Q: Which surface of the target, the outer membrane chaperone Skp (OmpH) of the Bacteroidota/Chlorobiota group, does this minibinder cover?

The target sequence is MKKLLIIITIMFLTNHSFSQELKIGYTNVEYILSFLPETKQVQAEVQAYGTQLQNQLQSKITDFQSKADVFQKSAATLTDIIRADKQEELQNLQASIQKFQTEAQTSIQKKEQDLFKPLFEKISNAINTVSEKNNYSHVFSAGVPGVDVLLYARPSDDISLLVFEELGIDPPPTQE

The starting binder is MEDESGASFRSFRKRRELFRALNQAAQEQLELMSLIIELKLNGDGGDPDTKKKIQELEEALEQLQKQFEALQKQLQ

Modelled complex:
């Protein structure tokens, strides 16, 4: 009887030792990204790429406007065959411009994703390292527009300062 | 005191929104120009309703062109 009670008591005590504790953190990845030294260069490259494509689009629209204006002024004096040919030319130019608009939009998004990808990987690796060092079980992304995953989190669970330290970058001054 | 990194990132996002707005305005301009041309060439030019529609579309196009120019100035 006494030996069985001792064994049951020991088993009960040892079972308390296997409980795993959740430690949940959060950080705003875009905020961290804004302080990486590479971010300004990547932003400048994406902006220059977007500006180049916008200038090309403006040139195409100006060309369409010019050709459309000439056609409207001369259409009544053209033969039916020549008028139809010029109208088809304008329709083909319109389709080409619309295709360029769609492709340019997609291309800017891809350029942005490709250029920011290594920066996001750098931040992701820093988050993993910080989480392992500090025994975080989970880290949530905060501040994602339209994604209400994190309705409340205490300020002490914000791991951003630890991430800045791991990345070797100076965080912004805190307000006290 | 203003956070310079935050201000730089907000400027980057603003320019991205401007590019989207410019692309949308350009598409709308092109659609209006094409519709106006089609109505002038293939519509019943003597129909008062057709003439009124063309005038309304031309006024809308003018407003879009002004908006497009204003957006372009913000990029510069």
């Amino acid at each position: 009887m006494k030996k069985l009670l001792i064994i049951i008591t020991i088993m009960f005590l040892t079972n308390h030792s296997f409980s795993q504790e959740l430690k949940i953190g959060y950080t705003n990845v875009e905020y961290i990204l804004s302080f990486l030294p590479e971010t300004k260069q990547v932003q400048a490259e994406v902006q220059a790429y977007g500006t180049q494509l916008q200038n090309q689009l403006q040139s195409k629209i100006t060309d369409f406007q010019s050709k459309a204006d000439v056609f409207q002024k001369s259409a009544a004096t053209l033969t039916d065959i020549i008028r139809a040919d010029k109208q088809e030319e304008l329709q083909n130019l319109q389709a080409s411009i619309q295709k360029f608009q769609t492709e340019a939009q997609t291309s800017i998004q891809k350029k942005e994703q490709d250029l920011f990808k290594p920066l996001f990987e750098k931040i992701s690796n820093a988050i993993n390292t910080v989480s392992e060092k500090n025994n975080y079980s989970h880290v949530f992304s905060a501040g994602v527009p339209g994604v209400d995953v994190l309705l409340y989190a205490r300020p002490s669970d914000d791991i951003s300062l630890l991430v800045f330290e791991e990345l070797g970058i100076d965080p912004p001054p805190t307000q006290e | 005191m203003e956070d310079e990194s935050g201000a730089s990132f907000r400027s980057f996002r603003k320019r991205r929104e401007l590019f989207r707005a410019l692309n949308q305005a350009a598409q709308e301009q092109l659609e209006l120009m094409s519709l106006i041309i089609e109505l002038k060439l293939n519509g019943d030019g003597g129909d008062p309703d057709t003439k009124k529609k063309i005038q309304e579309l031309e006024e809308a196009l003018e407003q879009l062109q002004k908006q497009f120019e204003a957006l372009q100035k913000q990029l510069q």

A: It covers a long, mostly helical surface where glutamines mingle with hydrophobic side chains. The binder's first helix runs along it, from the target's Glu30 and Leu33 at one end to Phe64 and Phe71 at the other. All structures and binding effects here are computed, so they may be mistaken.

Q: Taking that binder as the template, what does p.Asp3Asn/p.Ser5Asp do?

A: It is predicted to be tolerated, with no gain, so the template stays. Both binder residues lie in the opening loop, against the target's Phe35. Asn3 loses that contact and Asp5 only grazes the ring, while the binder's Arg16 stops packing against the target's Glu112. These contacts appear to contribute little.

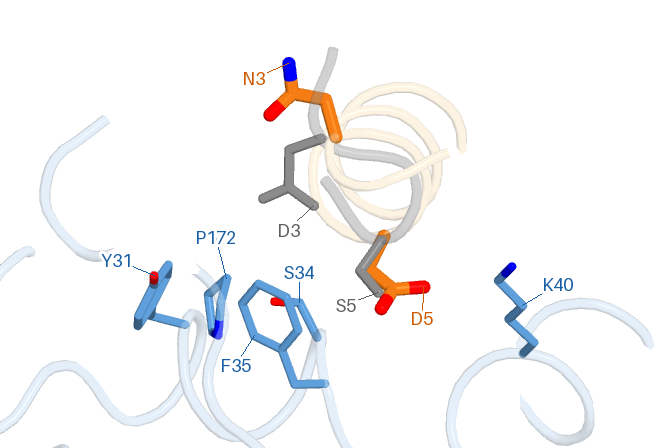
Binder replacements p.Asp3Asn/p.Ser5Asp near the target's Ser34 and Phe35, with old side chains gray, new ones orange and target residues blue. Each close-up shows one of several predicted models, with close polar atoms joined by dashes; the text follows the consensus of the predictions, so the two can differ.

Q: How does p.Lys14Arg/p.Asn42Ser compare?

A: It ranks level with the template and is not kept. Binder position 14, in the first helix, stays positive and makes no lasting contact either way. At that helix's end, Asn42 brushes the target's Gln87, and the shorter serine gives up this marginal contact.

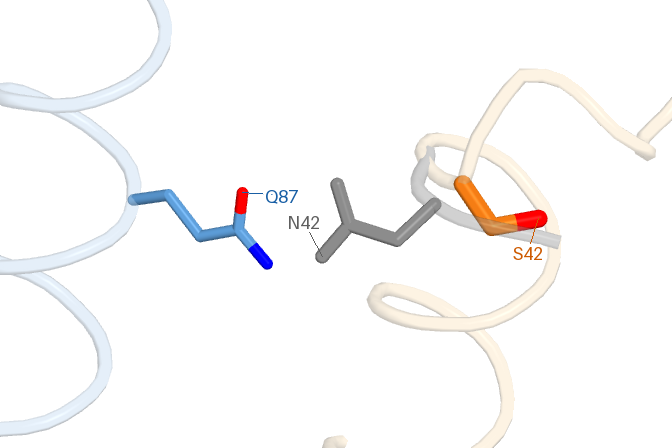
Binder replacement p.Asn42Ser beside the target's Gln87.

Q: What about p.Phe12Met/p.Leu41Glu?

A: This variant scores below the template. The binder's Phe12 nestles among the target's Gln43, Val46, Gln47 and Phe116, and its Leu41 meets the target's Phe71. The variant has no reliable placement, so its contacts are unknown. Losing the ring or putting a charge beside an aromatic could each be responsible.

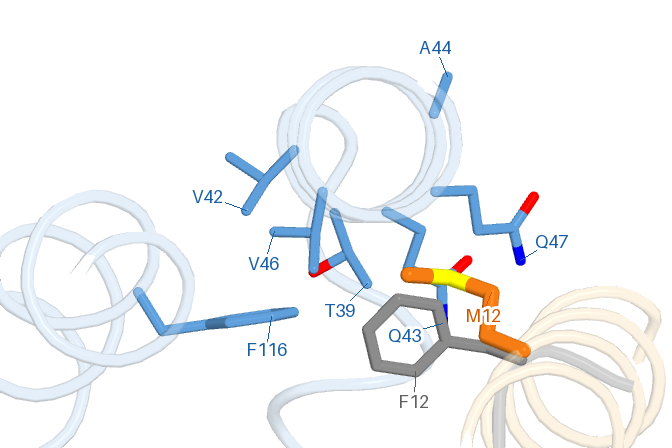
Binder replacement p.Phe12Met, overlaid on the template's pose, near the target's Gln43, Val46, Gln47 and Phe116.

Q: And p.Phe12Val alone?

A: It is predicted to bind far worse, and its position on the target becomes uncertain. This time the loss belongs to a single replacement. Valine is hydrophobic but short, so it probably cannot span the target's Val46 and Phe116 as the ring does. Its branching near the backbone also suits helices poorly.

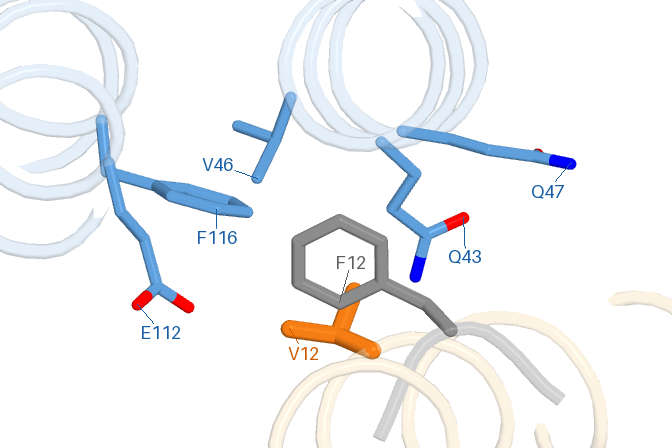
Binder replacement p.Phe12Val among the target's Gln43, Val46, Gln47 and Phe116.

Q: What follows from p.Phe9Ile/p.Arg15Glu?

A: The pair is predicted to be damaging. In the template, the binder's Phe9 rests on the target's Glu30, Leu33, Ser34 and Thr39, and its Arg15 lies against the target's Gln47. Isoleucine offers less surface and glutamate reverses the charge, but without a dependable model of the complex, neither can be singled out.

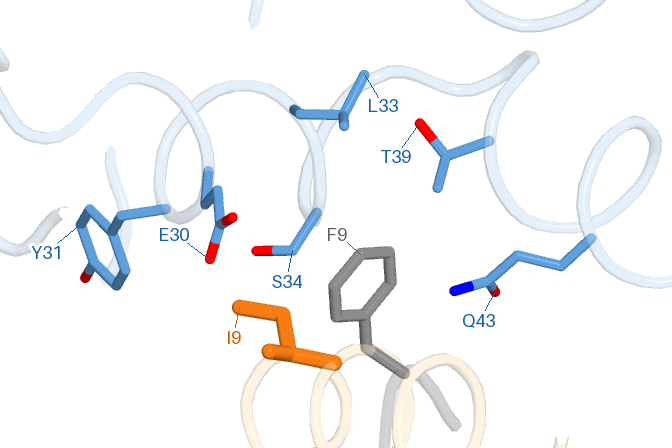
Binder replacement p.Phe9Ile near the target's Glu30, Leu33, Ser34 and Thr39.

Q: How does p.Arg15Lys/p.Arg16Leu/p.Ala26Met/p.Gln27Met fare?

A: It ranks lower, with no trustworthy binding arrangement. Lysine preserves the charge beside the target's Gln47, but leucine cannot reproduce the salt bridge from the binder's Arg16 to the target's Glu112. The methionines add bulk where Ala26 meets the target's Leu57 and Gln27 skims its Gln101. The missing bridge is one plausible cause among several.

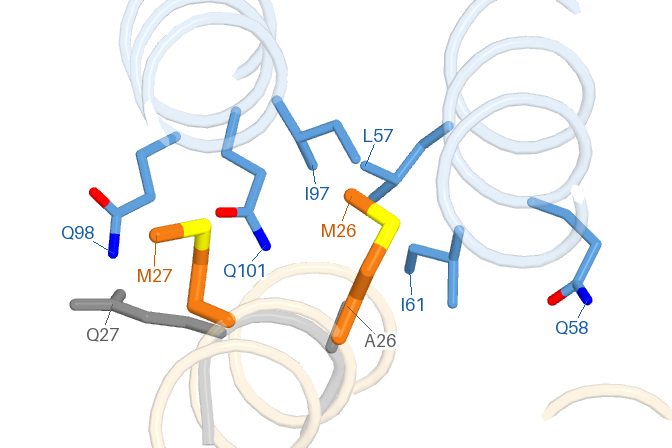
Binder replacements p.Ala26Met/p.Gln27Met, overlaid on the template's pose, near the target's Leu57, Ile61 and Gln101.

Q: What is the prediction for p.Phe12Trp/p.Arg16Tyr?

A: It scores far below the template and cannot be placed with confidence. Tryptophan may be too large for the space by the target's Val46 and Phe116, while neutral tyrosine forfeits the charge pairing with its Glu112. Either or both could explain the drop.

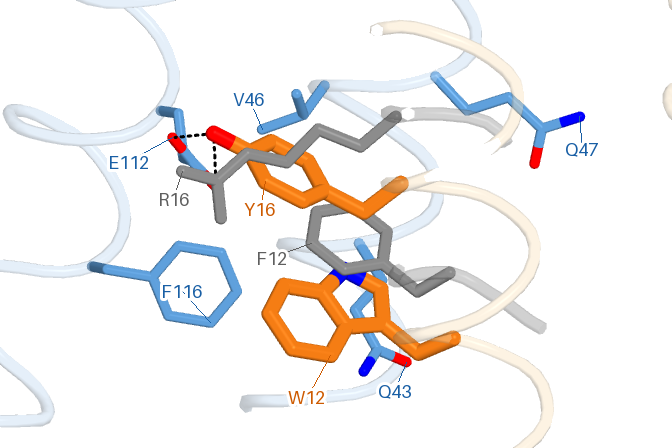
Binder replacements p.Phe12Trp/p.Arg16Tyr near the target's Val46, Glu112 and Phe116.

Q: Where does p.Asp3Asn/p.Phe9Val/p.Phe12Val/p.Met33Ile rank?

A: Lower than the template, again without a settled position. Besides altering the loop by the target's Phe35, it removes both rings early in the binder's helix and puts a stiffer, branched residue where Met33 meets the target's Phe64 and Gln65. Val12 is damaging alone and is the likely suspect, though it is unclear why this combination suffers less.

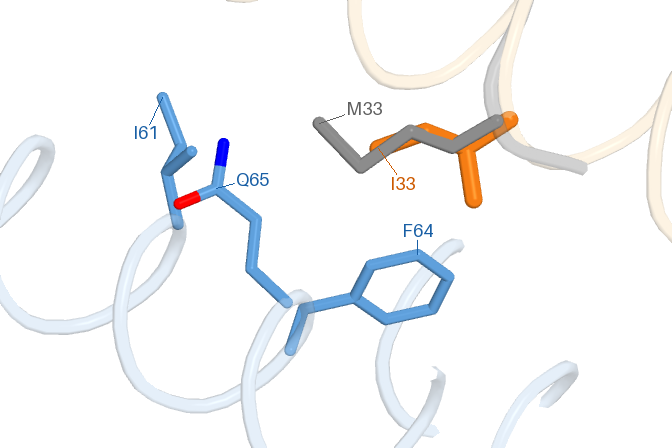
Binder replacement p.Met33Ile, overlaid on the template's pose, beside the target's Ile61, Phe64 and Gln65.

Q: What happens with p.Arg16Leu/p.Phe19Tyr/p.Gln27Met/p.Leu30Asn?

A: It is predicted to bind worse, and its contacts are unresolved. The salt bridge to the target's Glu112 is again impossible, and methionine returns near its Gln101. Tyrosine adds a hydroxyl to the binder ring lying over the target's Gly50, Thr51 and Gln54. Polar asparagine replaces Leu30, which sits against the target's Phe64, Gln94, Ile97 and Gln98. These effects cannot be separated.

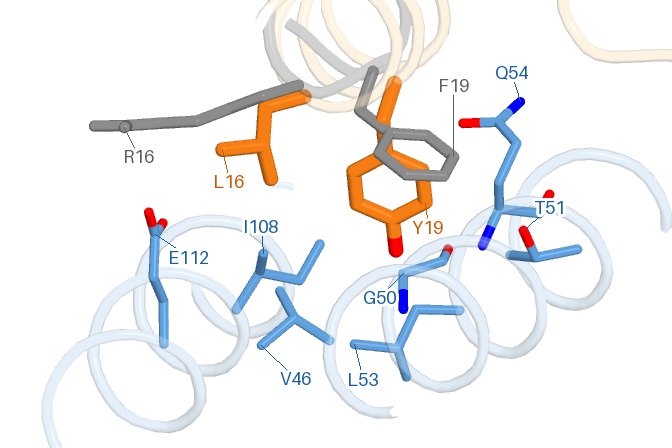
Binder replacements p.Arg16Leu/p.Phe19Tyr, overlaid on the template's pose, near the target's Gly50, Gln54 and Glu112.

Q: What does p.Phe19Leu do?

A: It is predicted to be advantageous and becomes the template. Leucine keeps the contacts with the target's Gly50 and Gln54 but lets go of Thr51. Elsewhere, the binder's Ser5 gains a hydrogen bond to the backbone of the target's Ser34. Glycine has no side chain, so a neighboring helix can approach closely, and the smaller leucine may sit there more comfortably than a ring.

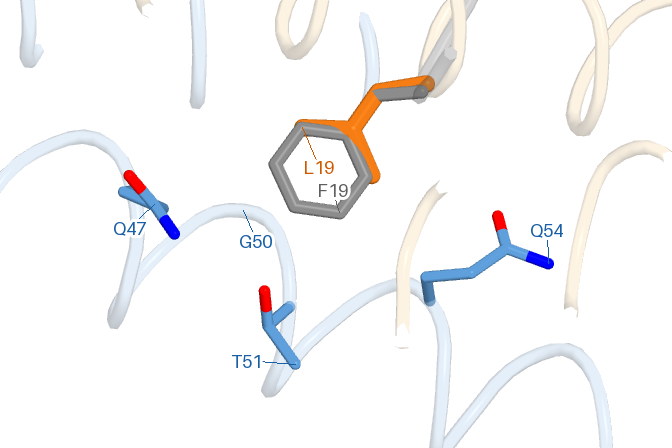
Binder replacement p.Phe19Leu facing the target's Gly50, Thr51 and Gln54.

Q: On that template, how does p.Phe12Leu/p.Leu19Phe do?

A: It ranks far lower, and no convincing placement emerges. It undoes the favorable replacement over the target's Gly50 and also removes the binder ring that touches the target's Gln43, Val46, Glu112 and Phe116. The reversal presumably explains part of the loss, and Leu12 may add to it in this setting.

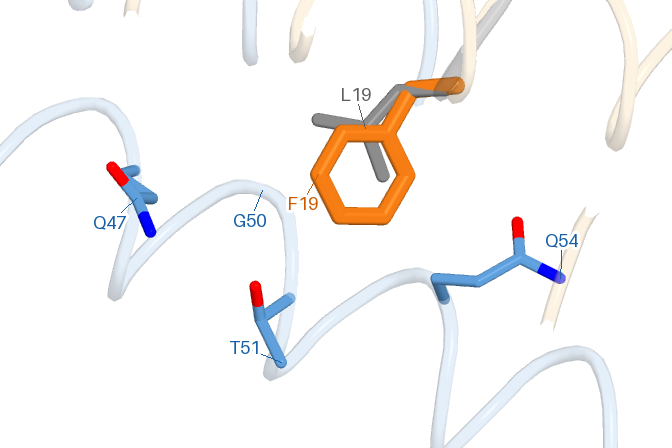
Binder replacement p.Leu19Phe, overlaid on the template's pose, by the target's Gly50, Thr51 and Gln54.

Q: And p.Leu22Ile/p.Leu30Gln?

A: The variant scores below the template. The binder's Ile22 meets the target's Gln54 just as leucine does. Gln30, however, leaves the target's Phe64 and Gln94, keeping Ile97 and Gln98 and reaching Gln101. The whole binder shifts: its Phe12 moves onto the target's Glu30 and Leu33, and its Ser5 loses the new hydrogen bond. A polar group probably suits the patch around the target's Phe64 poorly, although Ile22 may contribute.

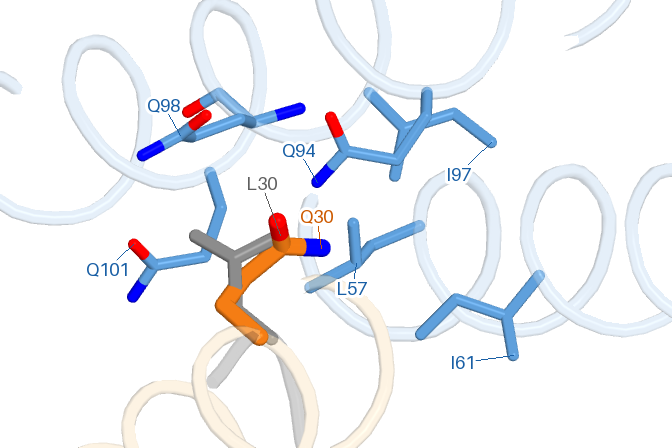
Binder replacement p.Leu30Gln near the target's Gln94, Ile97, Gln98 and Gln101, with the template overlaid on the variant's pose.

Q: What comes of p.Ala7Asn/p.Arg15Phe?

A: This pair is predicted to bind better and is carried forward. Binder position 7, in the loop, has no persistent contact before or after. Phe15 retains arginine's contact with the target's Gln47 and extends to Gly50, while the binder's Leu19 trades Gly50 for the target's Ile108. The binder's Asn23 and Gln65 gain hydrogen bonds to the target's Gln101 and Gln65, respectively, though packing on its Leu57 and Gln72 is lost. A flat ring lying along the target helix is the likelier source of the gain, but it is not tested alone.

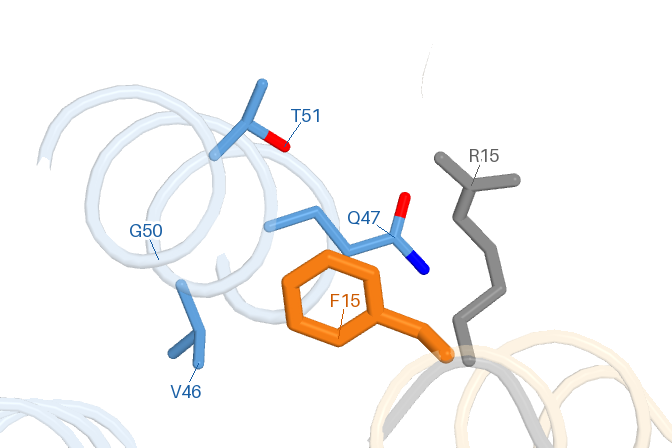
Binder replacement p.Arg15Phe alongside the target's Gln47 and Gly50.

Q: How about p.Ala26Leu/p.Gln27Ile/p.Glu31Asp/p.Leu41Thr?

A: It ranks higher and becomes the template. In the binder, Leu26 packs against the target's Leu57, Gln58 and Ile61, where alanine makes only glancing contact. Ile27 settles on the target's Gln101, which glutamine merely brushes. Asp31 hydrogen-bonds to the target's Gln94 and Gln98, whereas the longer glutamate hardly engages. Thr41 keeps the target's Phe71 and adds its polar neighbors Arg83 and Gln87.

Nearby, the binder's Asn23 and Leu30 gain packing, and Leu19 returns to the target's Gly50 as Phe15 leaves it. Fuller hydrophobic packing and better-matched polar groups plausibly explain the gain, which belongs to the set as a whole.

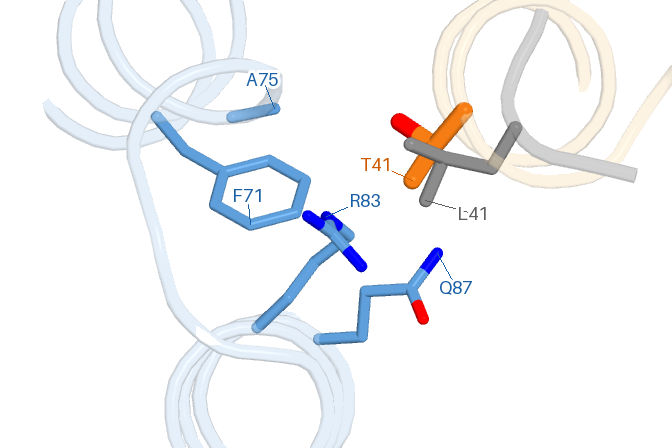
Binder replacement p.Leu41Thr near the target's Phe71, Arg83 and Gln87.

Q: What is the effect of p.Glu2Lys/p.Phe12Leu?

A: It is predicted to be tolerated, ranking about even, and the template stands. Binder position 2 forms no stable contact with either charge. Leu12 holds the target's Gln43, Val46, Glu112 and Phe116 but misses Gln47, while the binder's Phe15 regains the target's Gly50. So leucine can serve here, unlike in the earlier variant with Phe19, perhaps because the rest of the interface now gives more support.

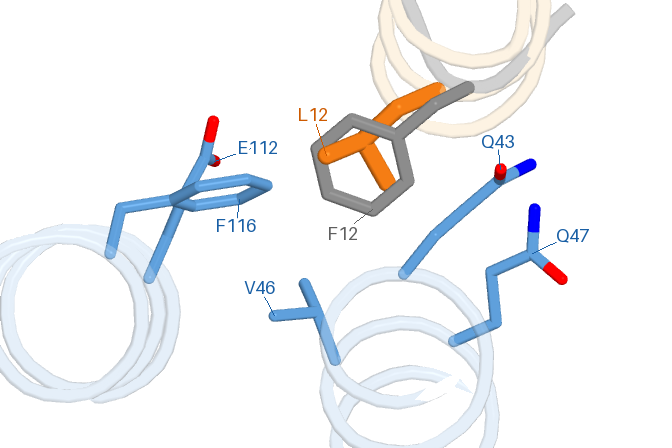
Binder replacement p.Phe12Leu among the target's Gln43, Val46, Glu112 and Phe116.

Q: And p.Asn7Ser/p.Arg13Phe?

A: It scores about the same and is not adopted. Ser7 drops the binder's faint contact with the target's Ser34. Phe13 gives up arginine's salt bridge to the target's Glu30 and finds no steady partner. That bridge seems dispensable, possibly because water competes for both charges.

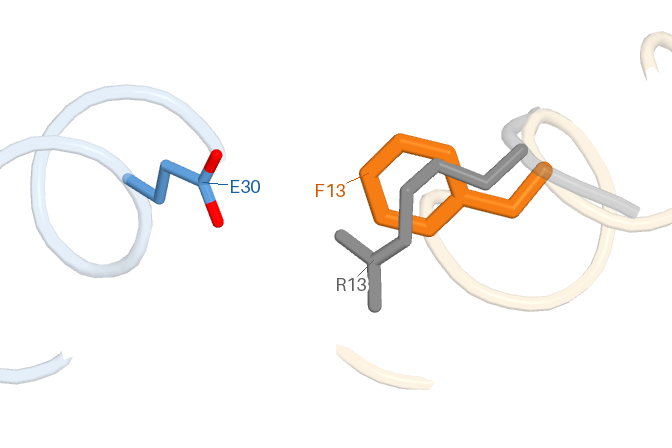
Binder replacement p.Arg13Phe opposite the target's Glu30.

Q: Which design is best overall?

A: It is the template carrying p.Ala7Asn/p.Arg15Phe/p.Phe19Leu/p.Ala26Leu/p.Gln27Ile/p.Glu31Asp/p.Leu41Thr. It ranks far above the starting binder, and its interface is predicted with confidence.

Its sequence is MEDESGNSFRSFRKFRELLRALNQALIEQLDLMSLIIELKTNGDGGDPDTKKKIQELEEALEQLQKQFEALQKQLQ

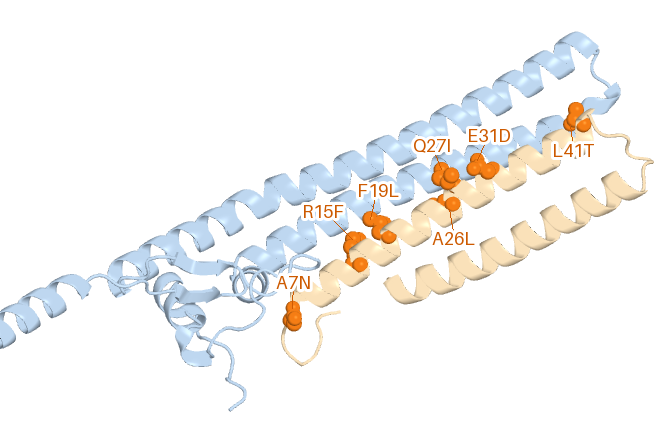
The final complex, with the target pale blue, the binder pale orange and side chains that differ from the start as orange spheres.

Q: What does this target want from a binder?

A: The predictions favor a long helix with a hydrophobic stripe. The binder's Phe9 and Phe12 cover the area around the target's Leu33, Val46 and Phe116, with leucine an option at position 12 in the improved template. Binder Phe15 lies along the target's Gln47, and Leu19 is preferred to phenylalanine over its Gly50. Further on, the binder's Leu26, Ile27, Leu30 and Met33 cover the target's Leu57, Ile61, Phe64, Ile97 and Gln101.

Polar partners complete the favored design: binder Arg16 for the target's Glu112, Asp31 for its Gln94 and Gln98, and Thr41 beside its Arg83 and Gln87. The binder's opening loop and positions 13, 14 and 42 look permissive.

The clearest thing to avoid is valine at binder position 12. The predictions also disfavor tryptophan there, smaller branched residues at 9, polar residues at 30 and the loss of Arg16, although those warnings rest on combined replacements.